The target is an RNA polymerase sigma factor of the Sigma-70 family from Clostridium: MDKEIYSLIKKRSEKGMELLINEYAPLIKAIVKKHLYNFPQYHEECINDVYLKIWNNITSFDKEKNILKNWIAAIAKYRAIDYKRKYLKTLEHINVKLEM

The starting binder is a nanobody, numbered sequentially along its chain: QVQLVESGGGVVQPGRSLRLSCAASGSISSIKGVGWYRQAPGKQRELVASISIKYGITNYADSVKGRFTISRDNSKNTMYLQMNSLKPEDTAVYYCYASRRLLIQEPRDDPNSYWGQGTQVTVSS

The site is mainly helical. From the binder's CDR2 loop, Y55, I57, T58 and N59 together meet target E18, I21, N48, Y51 and L52. From CDR3, L102, L103 and Q105 meet target E14, L52, W55 and N56. Every structure and outcome here is computed rather than measured. Each candidate makes one change to the parent, the best binder so far.

Q: Binder L103 rests against target W55, and its backbone hydrogen-bonds to target E14. What does L to F at position 103 do?

A: It is predicted to impair binding. No reliable pose emerges, so the reason is uncertain, though a rigid ring may fit poorly beside W55.

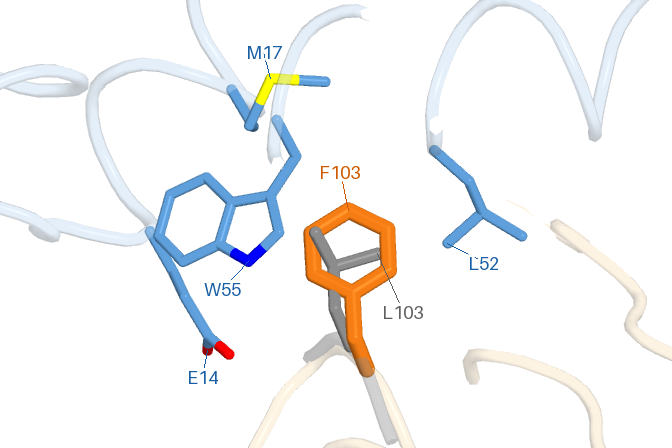
L to F at position 103 near target E14, M17, L52 and W55, with the old side chain gray, the new one orange and target residues blue. Dashes in these pictures mark polar contacts in a single prediction; the text goes by what most predictions agree on, which may be fewer bonds.

Q: Binder Y55 lies against target E18 and I21 and hydrogen-bonds to E18. How does Y to M at position 55 fare?

A: The candidate ranks worse and cannot be placed on the target with confidence. A flexible methionine may be a poor substitute for the flat ring and its hydroxyl.

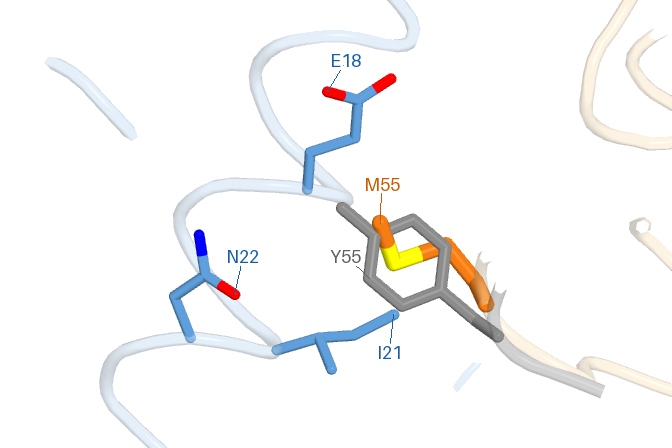
Y to M at position 55, with target E18, I21 and N22.

Q: What follows from L to M at position 103, where the leucine touches target W55?

A: Predicted affinity decreases. The pose is uncertain, but methionine is also hydrophobic, which suggests that leucine's branched shape matters.

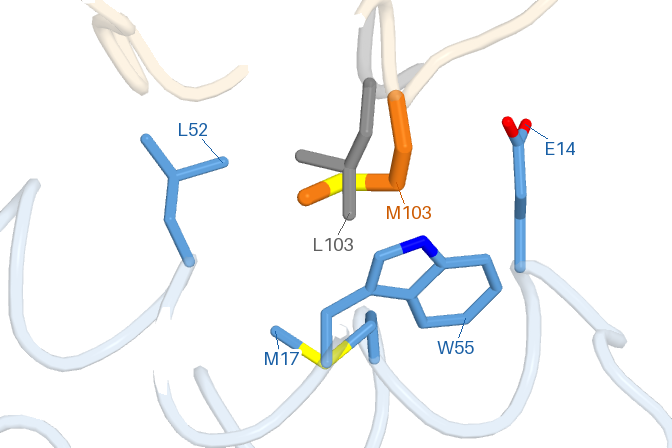
L to M at position 103, with target E14, M17, L52 and W55.

Q: Binder T58 hydrogen-bonds to target N48. What is the effect of T to F at position 58?

A: The change is predicted to improve binding, and this candidate becomes the parent. F58 lies against target E44, E45 and N48 and hydrogen-bonds to N48 through its backbone. The ring's wider coverage of the helix probably outweighs the contact that binder I57 loses with N48.

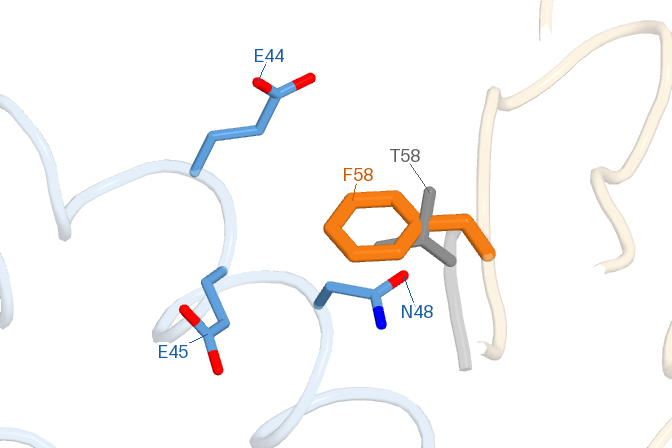
T to F at position 58, with target E44, E45 and N48.

Q: In this parent, Y55 touches target E18 and I21 without a steady hydrogen bond. How does Y to F at position 55 compare?

A: It ranks worse. F55 touches the same two residues, so the contacts do not explain the drop, although the hydroxyl may suit the polar surroundings of E18.

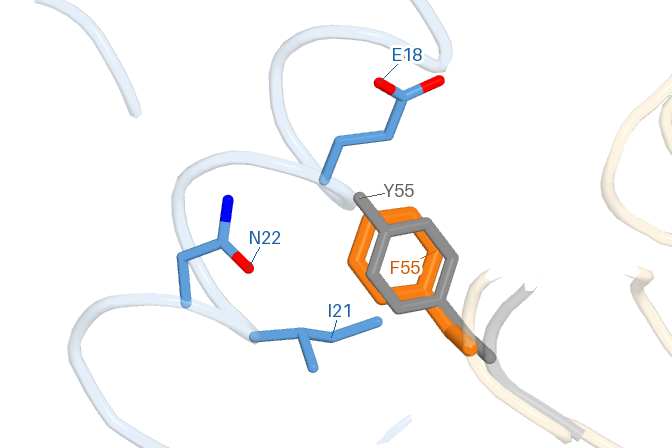
Y to F at position 55, with target E18, I21 and N22.

Q: Binder F58 covers target E44, E45 and N48, two of them acidic. What happens with F to R at position 58?

A: Predicted affinity decreases sharply. R58 touches E44 and forms a salt bridge with it, but the contacts with E45 and N48 disappear, including the backbone hydrogen bond. One charge pair apparently cannot replace the ring's broad fit.

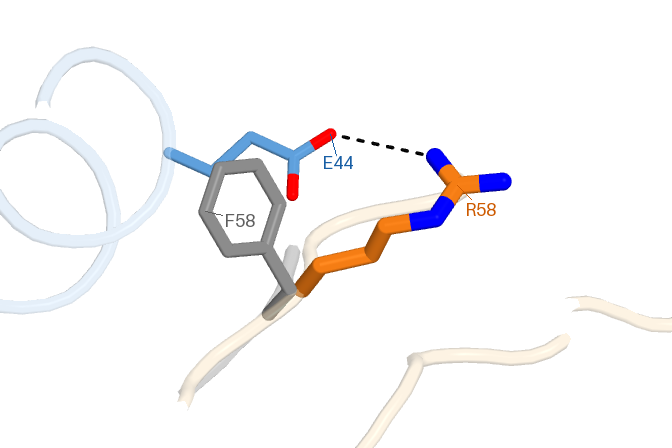
F to R at position 58 near target E44, with the old binder laid onto the new pose.

Q: Binder L103 has its side chain on target W55 and its backbone bonded to target E14. How does L to Y at position 103 rank?

A: It ranks far worse. Y103 keeps the backbone bond and touches target E14, M17, L52 and W55, but binder Q105 loses its hydrogen bond to target N56. The larger ring may gain its contacts by pushing the rest of the loop out of place.

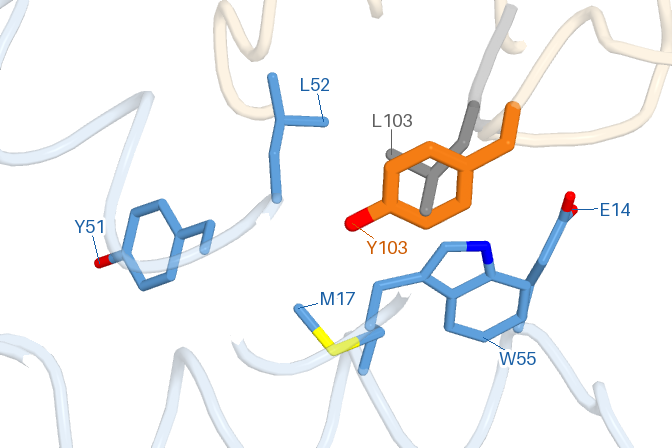
L to Y at position 103, with target E14, M17, Y51, L52 and W55.

Q: Binder L102 touches target E14 and hydrogen-bonds to it through the backbone. What does L to I at position 102 do?

A: Predicted affinity is about the same, and the parent keeps its leucine. I102 retains both interactions and also reaches target E18. A backbone bond plausibly depends little on which isomer supplies it.

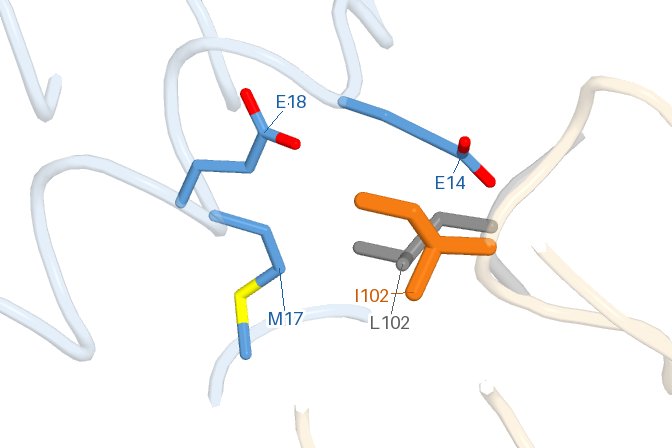
L to I at position 102, with target E14, M17 and E18.

Q: What comes of L to R at position 103, replacing the leucine that contacts target W55 and E14?

A: The change is computed to be highly unfavorable, and no trustworthy pose results. Despite the nearby glutamate, a long, charged side chain probably suits the hydrophobic surface around W55 poorly.

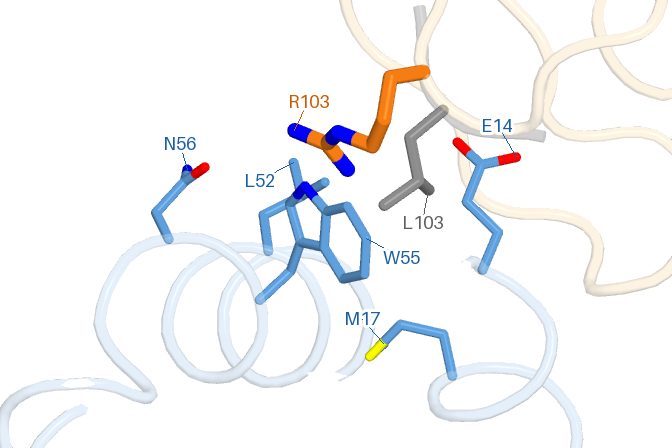
L to R at position 103, with the variant laid onto the parent's pose near target E14, M17, L52, W55 and N56.

Q: Binder I57 sits against target Y51 and L52. How does I to Y at position 57 fare?

A: It is predicted to diminish binding greatly. The binder's placement becomes uncertain, perhaps because the space against the helix is too tight for tyrosine.

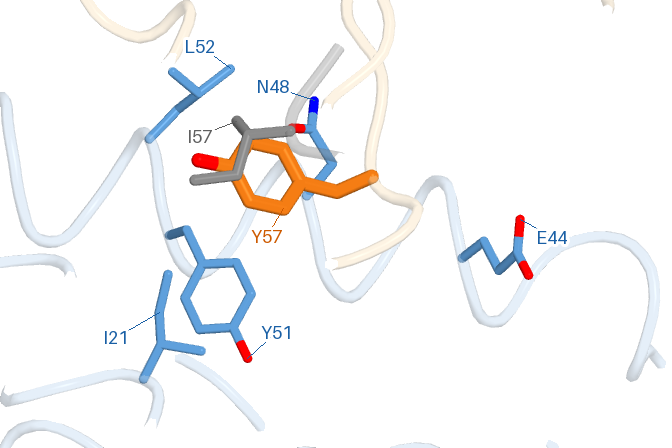
I to Y at position 57, with target I21, E44, N48, Y51 and L52.

Q: Binder Q105 hydrogen-bonds to target N56. What is the result of Q to W at position 105?

A: The candidate ranks far worse, with no dependable model of the complex. Losing the amide, adding a bulky ring, or both could be responsible.

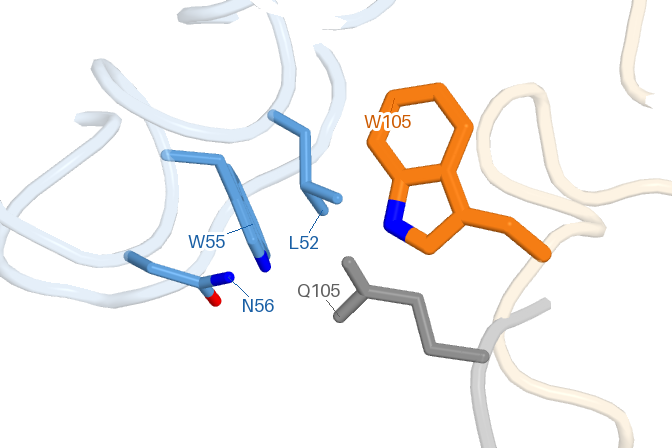
Q to W at position 105, with target L52, W55 and N56.

Q: Binder F58 lies along target E44, E45 and N48. What does F to Y at position 58 do?

A: The ranking hardly moves, so F58 stays. Y58 keeps the packing and backbone bond at N48 but not the glutamate contacts. This suggests that a ring seated on N48 matters more than touching E44 and E45.

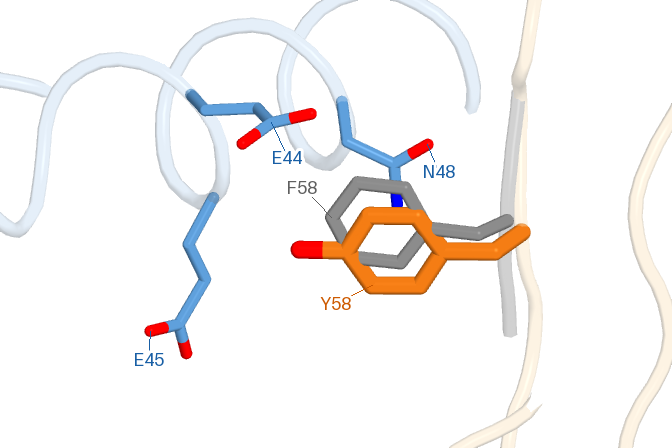
F to Y at position 58, with target E44, E45 and N48.

Q: How does L to W at position 103 compare with the leucine resting on target W55?

A: Predicted affinity decreases steeply, and the pose is unresolved. With F, M, Y and R also ranking below leucine, the position seems to select for shape and size as well as hydrophobicity.

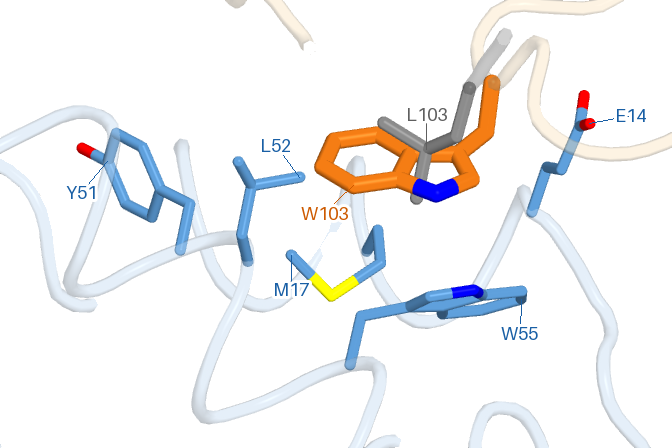
L to W at position 103, with target E14, M17, Y51, L52 and W55.

Q: In the parent, N59 only grazes target L52. What follows from N to I at position 59?

A: The change is predicted to boost binding and is carried forward alongside F58. I59 settles against L52, probably because a branched hydrocarbon is a better partner for leucine than a polar amide is.

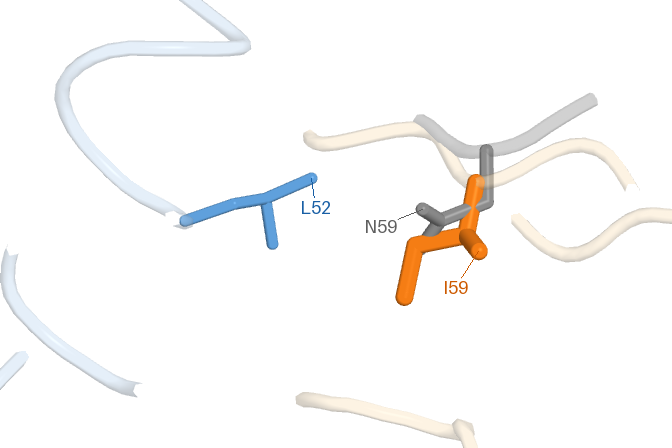
N to I at position 59, with target L52.

Q: Binder R100, in CDR3, makes no lasting contact with the target. What is the effect of R to H at position 100?

A: It is computed to be favorable, and this candidate becomes the parent. H100 makes no lasting contact either, so direct interactions do not explain the gain. An effect on loop shape or charge is possible.

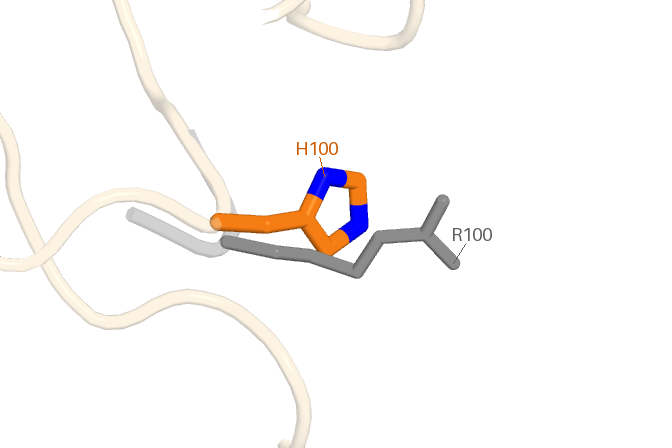
R to H at position 100, with no target residue close enough to be drawn.

Q: The parent's Y55 still lies against target E18 and I21. How does Y to N at position 55 rank?

A: It ranks far worse. N55 touches only I21, and while binder I57 gains contact with I21, binder R101 stops packing against target E14. The small amide probably cannot span the surface that the ring covers.

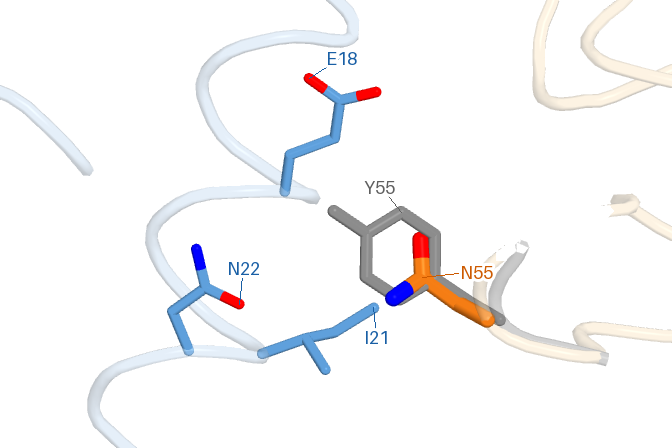
Y to N at position 55, with target E18, I21 and N22.

Q: What happens with Y to V at position 55, replacing the ring on target E18 and I21 with a branched side chain?

A: The change is predicted to impair binding severely. V55 still touches both residues, but binder R101 loses its packing and salt bridge with target E14, and binder Q105 loses a hydrogen bond to target W55. A shorter side chain in CDR2 may shift the binder enough to loosen CDR3.

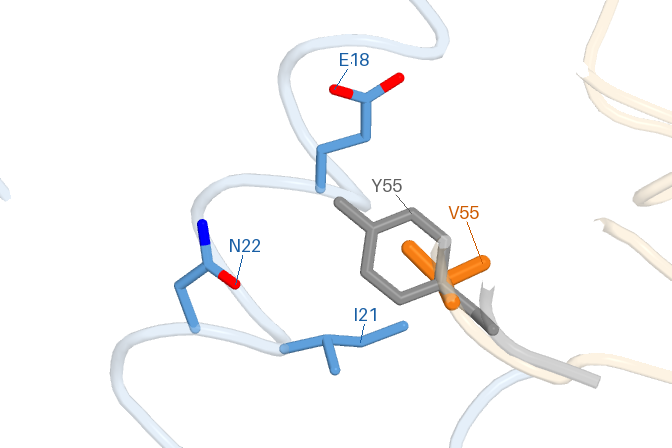
Y to V at position 55, with target E18, I21 and N22.

The best design overall combines T to F at position 58, N to I at position 59 and R to H at position 100. It ranks far better than the start, and its interface is predicted with confidence.

Its sequence is: QVQLVESGGGVVQPGRSLRLSCAASGSISSIKGVGWYRQAPGKQRELVASISIKYGIFIYADSVKGRFTISRDNSKNTMYLQMNSLKPEDTAVYYCYASHRLLIQEPRDDPNSYWGQGTQVTVSS

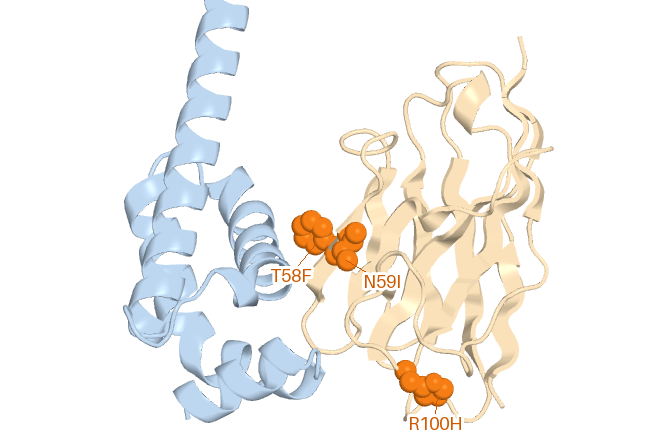
The whole final complex, with the target pale blue, the binder pale orange and the side chains that differ from the start as orange spheres.

The predictions favor a binder whose CDR2 lays aromatic and branched side chains along the target's helices. Position 55 prefers tyrosine against target E18 and I21, and position 57 prefers isoleucine to tyrosine against target Y51 and L52. Position 58 does best with a ring, F or Y, on target N48, and position 59 with isoleucine on target L52.

In CDR3, they favor L or I at position 102 and leucine at position 103, both backbone-bonded to target E14, with L103 against target W55. Glutamine at position 105 supplies hydrogen bonds to target W55 and N56, and histidine outranks arginine at position 100 without steady contact. The final model also pairs binder K32 with target E18 and binder R101 with target E14 in salt bridges, though neither binder position is varied.

The predictions argue against replacing Y55 or L103, placing bulky rings at positions 57 or 105, and trading the ring at position 58 for a salt bridge.